Interviewer: The target is the protein component of ribonuclease P from Eggerthellaceae: MRNTIKSSTEISSIFTHGKRYNTSGMTLIVLDAQHGPSGRVAFIAGKKNGNAVWRNAAKRRMRALCADFGGSISGLDIVFLAKRRILQLPYQKLQNEGMKIMRSLRKEEAQRNEQEA

The starting design is a 67-residue minibinder: SQEEEDEQEMRELKQLRASLRIGYEAAMASGALSEEEQAEAKERYEDLMIIIDSRLEQLEARKRRRQ

Modelled complex:
């Protein structure tokens, strides 16, 4: 399983180094890739926010949104964390909010890679 | 072995959870945080707890499948 956060060290790094981007239906937590240059994505829906049916649907929606954003970003690990409201909000609203964040991240990483070249 | 690595990871995650809770509670009780800082600290803490508990749930499910 290649895109799951797996260790206390990785989770501690999310706490220490992760930059949080809040949207109306989800939070994105972004940090430099921890395991090589390829970026990873993870989708998490907490038990405190809903039952198993809700959690599976929330993750499915975040996967669809992530695909709309163009998938992972090389050099970054990104955690998509569902808020309770994610299934109650219009998909297009979630799409627009998340796309703004992802475009900004891709631009920053492209500039960083140009400076290293 | 995988079982030993999983048990070690579960122990480390539980220790991390306990440590973060203690630090969070101390920060909130300190009187040093503004209302805005308290709300931010709460959001960070809650997000981390969800992430830790999600990983622990995965490890616990794997342990049950071995049984």
């Amino acid at each position: 399983m290649r895109n799951t956060i797996k260790s206390s060290t990785e989770i501690s790094s999310i706490f220490t180094h992760g930059k949080r981007y809040n949207t109306s239906g989800m939070t994105l937590i972004v940090l430099d890739a921890q395991h090589g240059p390829s970026g990873r994505v993870a989708f998490i829906a907490g038990k405190k926010n809903g039952n198993a049916v809700w959690r599976n649907a929330a993750k499915r929606r975040m996967r669809a949104l992530c695909a709309d954003f163009g998938g992972s970003i090389s050099g970054l690990d990104i955690v998509f964390l569902a808020k309770r409201r994610i299934l109650q909000l219009p998909y297009q609203k979630l799409q627009n909010e998340g796309m703004k964040i992802m475009r900004s991240l891709r631009k920053e990483e492209a500039q960083r890679n140009e400076q290293e070249a | 072995s995988q079982e030993e690595e999983d048990e070690q990871e579960m122990r480390e995650l539980k220790q991390l959870r306990a440590s973060l809770r203690i630090g969070y509670e101390a920060a909130m009780a300190s009187g040093a945080l503004s209302e805005e800082e308290q709300a931010e600290a709460k959001e960070r803490y809650e997000d981390l707890m969800i992430i830790i508990d999600s990983r622990l749930e995965q490890l616990e499910a794997r342990k049950r499948r071995r049984q």

How does it sit?

Designer: All structures and outcomes here are computed predictions, with no laboratory measurement behind them. Two binder helices meet the target. On the first, E9, E12, L13, L16 and L20 follow the target's S7, S8, I11 and F15. On the second, E43 and D47 form salt bridges with target R20, on a strand, while L48, I50, I51 and I52 cover a hydrophobic patch including target I11, F15, I44 and L81. Binder R44 and R55 hydrogen-bond to the target backbone.

Interviewer: What does L13->M + L20->I + D47->F do?

Designer: It is predicted to bind much more weakly than the start. No reliable pose emerges. Phenylalanine cannot keep D47's salt bridge to target R20, a plausible cause, though the first-helix changes may contribute.

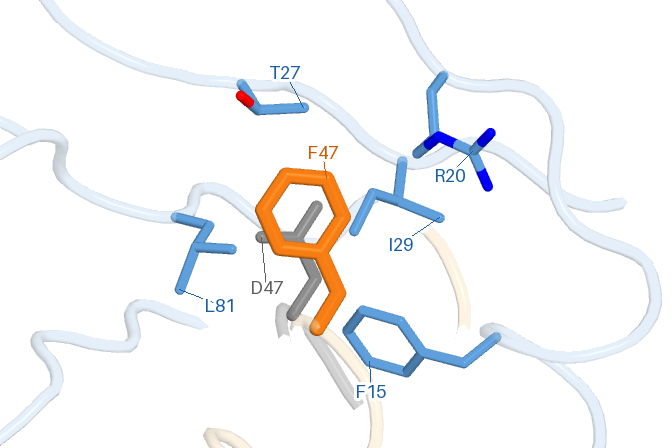
D47->F near target R20 and L81, with the old side chain gray, the new one orange and target residues blue. Dashes in these pictures mark polar contacts in a single prediction; a bond that most other predictions lack is treated as absent in the text.

Interviewer: And E9->Y?

Designer: Predicted affinity is lower. The glutamate rests against target S7. Tyrosine keeps that contact, reaches target K6 and hydrogen-bonds to the backbone of target I5 and S7, so the contacts do not explain the decline.

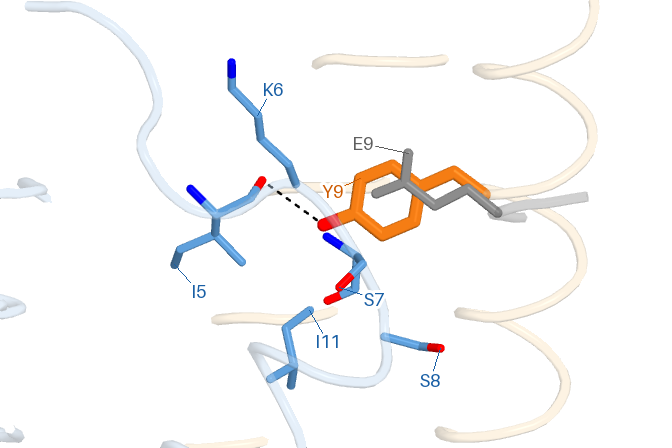
E9->Y beside target I5, K6 and S7.

Interviewer: What about D47->G + R55->Y?

Designer: That is expected to be a much weaker binder, and its placement is uncertain. Glycine removes the carboxylate facing target R20 and tends to loosen helices, while tyrosine replaces the arginine bonded to target K6's backbone. Either could matter.

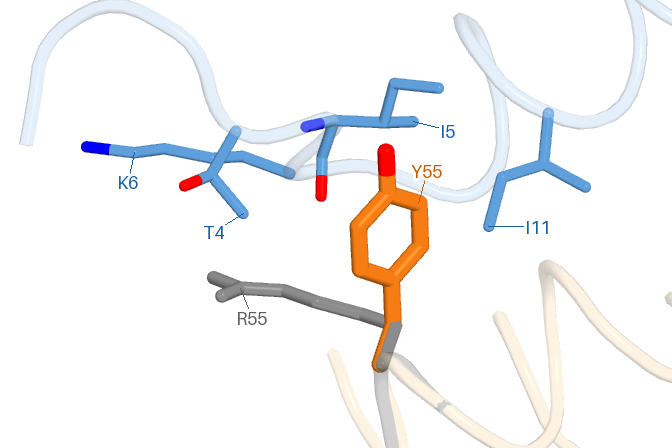
R55->Y overlaid on the earlier pose, near target I5, K6 and I11.

Interviewer: How does R44->I + I50->Q + R55->Q fare?

Designer: Predicted affinity decreases sharply, leaving no dependable structure. The arginines that bond to the backbone at target F15 and K6 are both gone, and a polar amide replaces the isoleucine against target L81. Their effects cannot be separated.

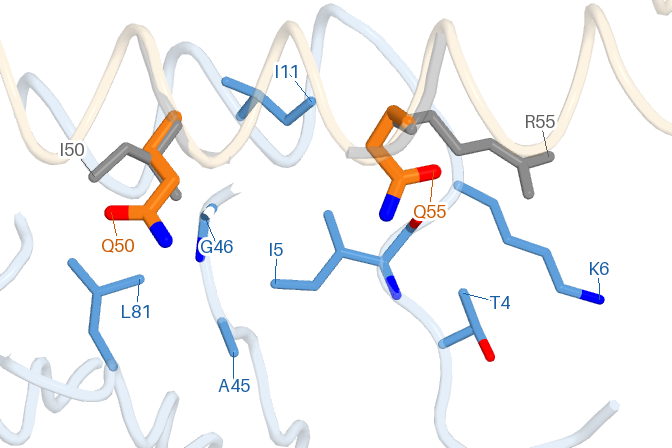
I50->Q and R55->Q overlaid on the earlier pose, near target K6, G46 and L81.

Interviewer: And S19->K?

Designer: Predicted affinity is essentially unchanged. Neither side chain at this first-helix position keeps a consistent contact with the target, which probably explains the indifference. The start remains the incumbent.

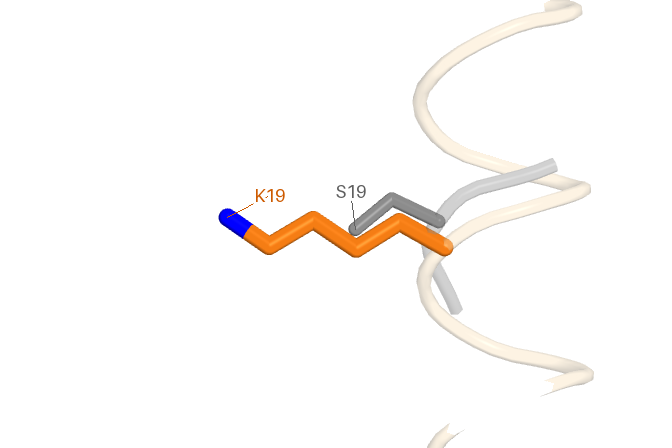
S19->K, with no target residue close enough to draw.

Interviewer: What happens with L16->H + D47->W?

Designer: The pair is predicted to destabilize the complex greatly. Without a trustworthy pose, I can only infer that polar histidine suits target I11 less well than leucine, or that bulky, uncharged tryptophan poorly replaces the aspartate paired with target R20.

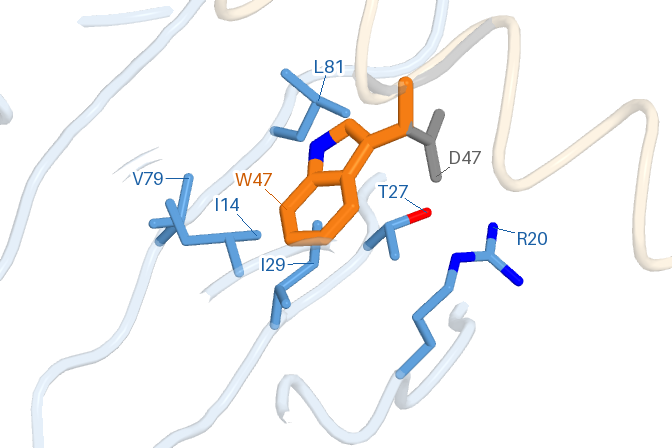
D47->W overlaid on the earlier pose, near target R20, I29 and L81.

Interviewer: What about D47->E + I50->L?

Designer: This variant is predicted to bind much more weakly. Glutamate retains the contacts with target R20 and L81, but position 50 moves from target G46 and L81 to target K48. Binder R44 now lies near the like-charged target R20, and the first helix loses contacts with target S8, I11 and F15. Charge and hydrophobicity are preserved, so side-chain length and branching seem to matter.

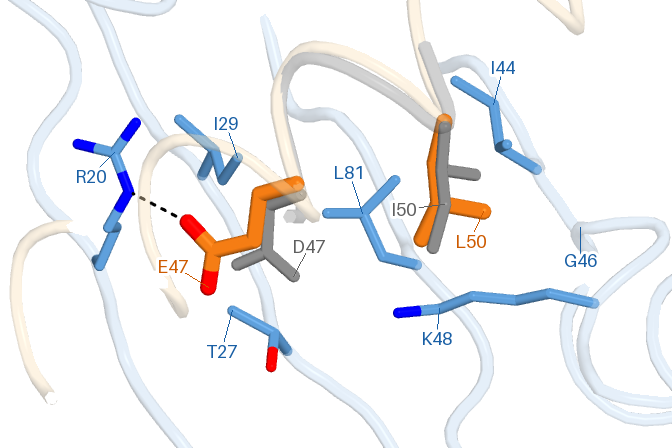
D47->E and I50->L among target R20, G46, K48 and L81.

Interviewer: And E43->L + R44->N + E57->D?

Designer: Predicted affinity decreases. Leucine gives up the salt bridge and only grazes target R20. Asparagine hydrogen-bonds to that arginine instead of target F15's backbone. Farther along the second helix, aspartate preserves E57's salt bridge to target K47, making the other two changes the likelier causes.

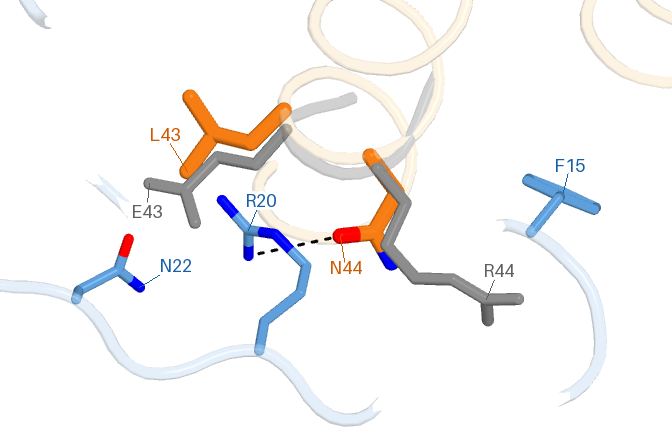
R44->N and E43->L near target F15, R20 and N22.

Interviewer: What does L20->I + S54->T + R62->A give?

Designer: It is predicted to bind more tightly and becomes the incumbent. Isoleucine still lies against target F15. On the second helix, serine only brushes target I44, whereas threonine, with its extra methyl group, settles against it. Position 62 has no lasting contact either way, and binder L16 gains target S12. The threonine is an appealing explanation, but no variant isolates it.

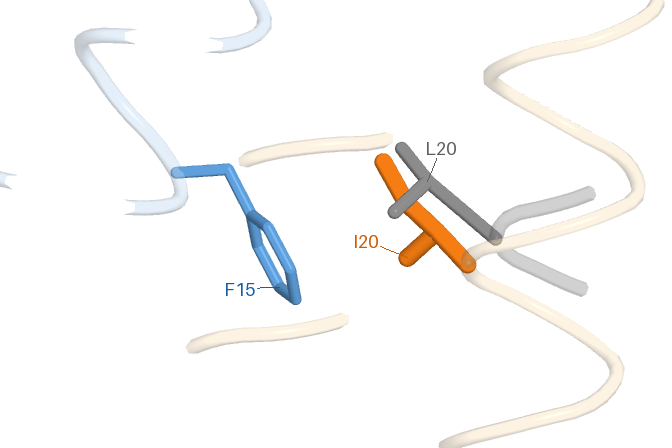
L20->I beside target F15.

Interviewer: From there, what about E43->R + I51->H + R55->K?

Designer: Predicted affinity is far lower, with no clear binding arrangement. E43, which hydrogen-bonds to target N22 in the incumbent, becomes positive near target R20. Histidine brings polarity between target I11 and I44, and lysine may not reproduce arginine's bond to target K6's backbone. Any of these could contribute.

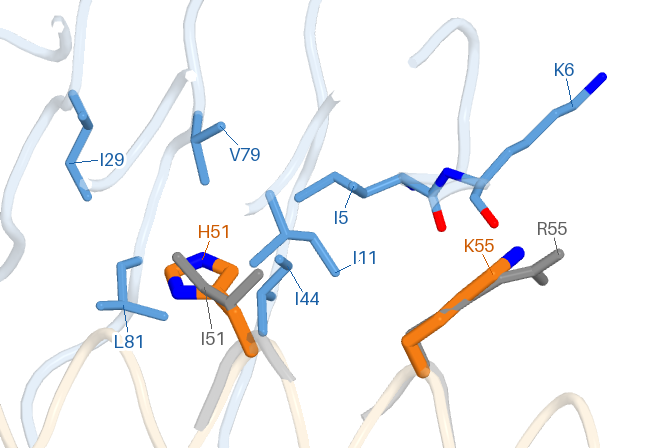
I51->H and R55->K overlaid on the earlier pose, near target K6, I11 and I44.

Interviewer: And E12->Y + I20->E?

Designer: This is expected to be a much weaker binder. Tyrosine touches target S8 without the former hydrogen bond, and glutamate lets go of target F15. Binder L16 and I52 also lose target I11. A charge at 20 probably suits the aromatic surface poorly, although the lost bond may matter too.

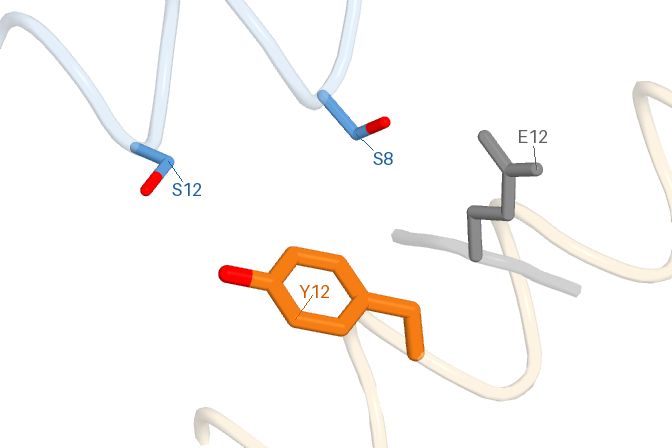
E12->Y beside target S8 and S12.

Interviewer: How does D47->Y fare?

Designer: Alone, it is predicted to destabilize the complex severely. The variant cannot be placed reliably, but the result suggests that a small acid, paired with target R20 and tucked against target L81, supplies something an aromatic ring cannot.

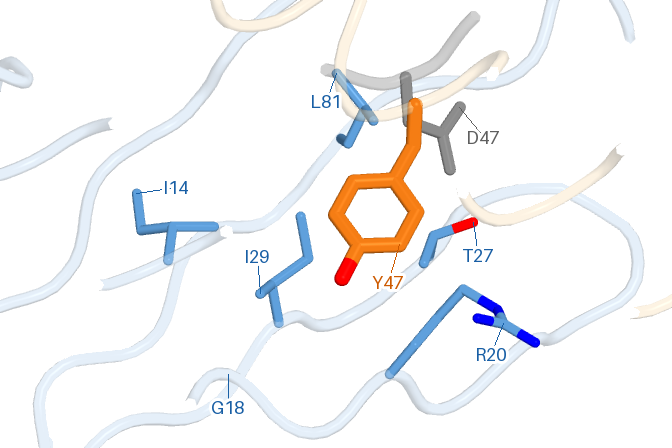
D47->Y near target R20, I29 and L81.

Interviewer: What about E37->Q + R44->K?

Designer: Predicted affinity increases, and both changes carry forward. Position 37, on the second helix, has no regular target partner before or after. Lysine keeps the hydrogen bond to target F15's backbone and adds packing against that residue. It still touches target R20, but without arginine's close approach of like charges. That relief may explain the gain, though E37->Q could share in it.

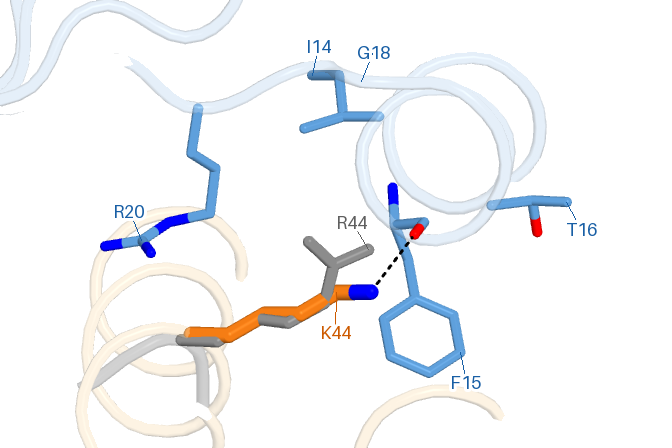
R44->K beside target F15 and R20.

Interviewer: And L48->M?

Designer: It is predicted to stabilize the complex and joins the incumbent. Leucine contacts target F15, while methionine reaches both I14 and F15 on that target helix. Its longer, flexible, unbranched chain seems to fit this hydrophobic surface more fully.

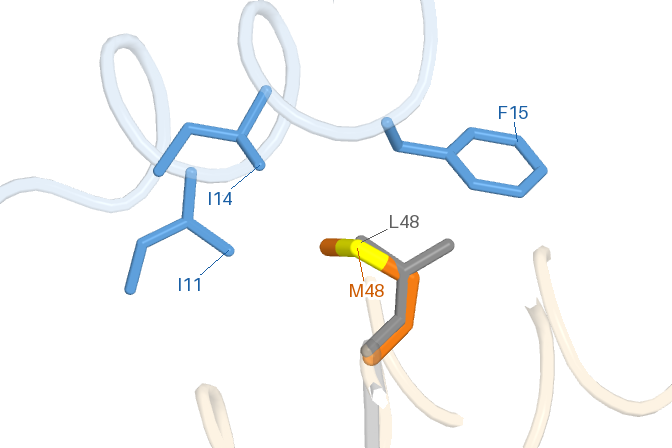
L48->M near target I11, I14 and F15.

Interviewer: What does K44->D + I51->L do?

Designer: The variant is predicted to bind far more weakly, and its pose is unresolved. Aspartate is short and cannot donate lysine's hydrogen bond to target F15's backbone. Leucine shifts the branching against target I11 and I44. Either might disturb the fit.

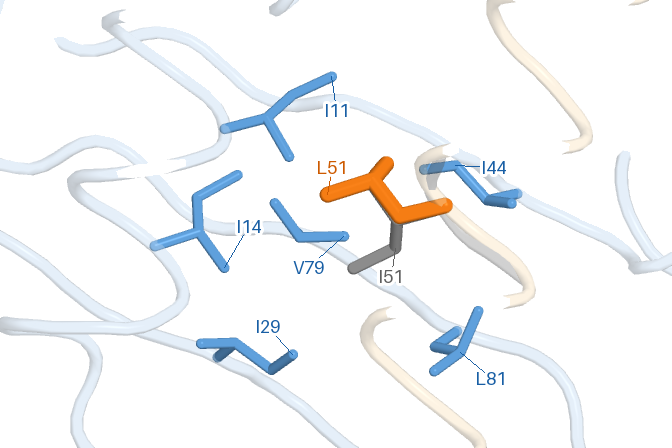
I51->L overlaid on the earlier pose, near target I11, I44 and L81.

Interviewer: And K44->E + E46->Y + R55->Y?

Designer: Predicted affinity is much lower. Glutamate stays against target F15 and R20 but loses the backbone bond. Position 46 only skims target K48 either way. Tyrosine at 55 bonds to the backbone of target I5 instead of K6, and binder I51 loses target I11. A salt bridge gained between binder E57 and target K47 apparently fails to compensate.

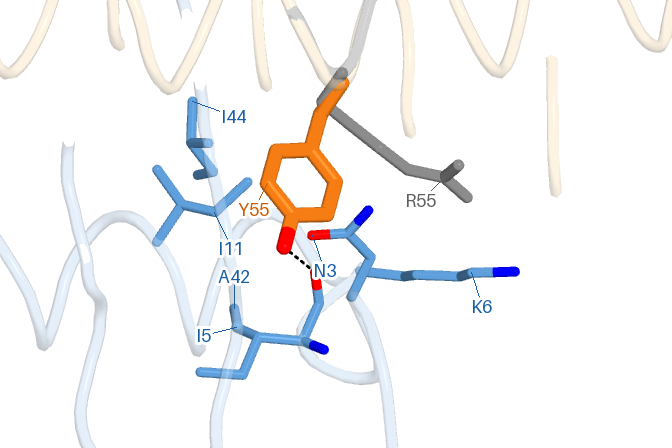
R55->Y near target I5, K6 and I11.

Interviewer: What about E12->R + K44->L + I50->L?

Designer: It is expected to be a far weaker binder. The hydrogen bonds to target S8 and F15 disappear, and position 50 trades target K48 for target I44 while keeping target L81. Binder I51 and I52 gain target F15, but L16 and I52 lose target I11, and M48 loses target I14. The rearranged packing seemingly cannot replace what is lost.

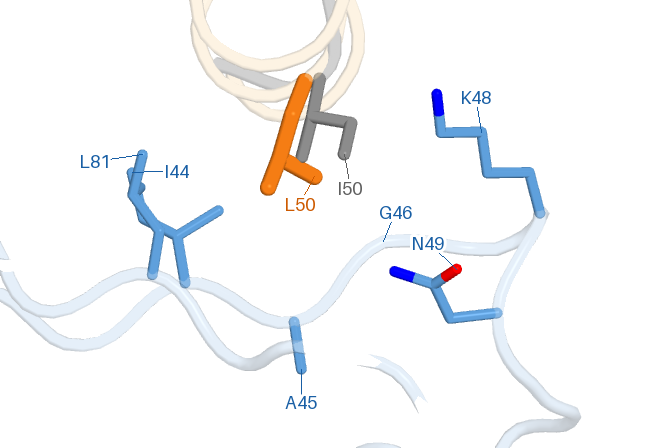
I50->L among target I44, K48 and L81.

Interviewer: And D47->R?

Designer: Predicted affinity decreases steeply. There is no credible pose to inspect, but a long, positive side chain replaces the acid paired with target R20, presumably turning attraction into repulsion.

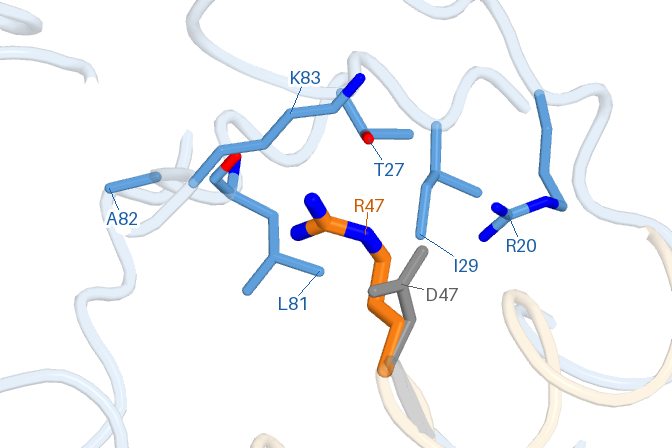
D47->R overlaid on the earlier pose, near target R20, T27 and L81.

Interviewer: Which design comes out best overall?

Designer: The one carrying L20->I + E37->Q + R44->K + L48->M + S54->T + R62->A. It is predicted to bind much more tightly than the start, with a confidently modelled interface. Its sequence is: SQEEEDEQEMRELKQLRASIRIGYEAAMASGALSEEQQAEAKEKYEDMMIIIDTRLEQLEAAKRRRQ

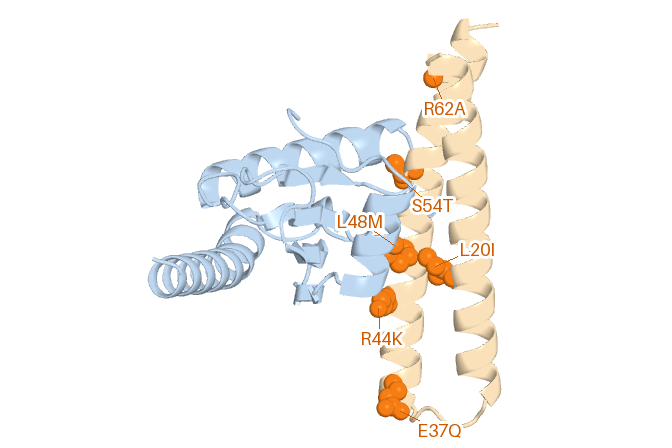
The whole final complex, with the target pale blue, the binder pale orange and side chains that differ from the start as orange spheres.

Interviewer: What does this target want from a binder?

Designer: The predictions favor a closely fitted hydrophobic center with polar anchors around it. Binder L16, I20, I51 and I52 cover target I11, F15 and I44, with I50 against target L81 and T54 against target I44. Methionine at 48, reaching target I14 and F15, is the only gain traced to a single change.

Among the anchors, they favor aspartate at 47 and glutamate at 43 facing target R20, lysine at 44 and arginine at 55 bonding to the target backbone, and glutamate at 12 bonding to target S8.

They argue most directly against tyrosine or arginine at 47, and less strongly against tyrosine at 9, despite its added contacts. The combined changes also suggest avoiding polar residues at 16, 20, 50 and 51, and acidic or purely hydrophobic ones at 44. Even glutamate at 47 and leucine at 50 or 51 appear only in variants with much lower predicted affinity, so side-chain shape deserves as much care as charge.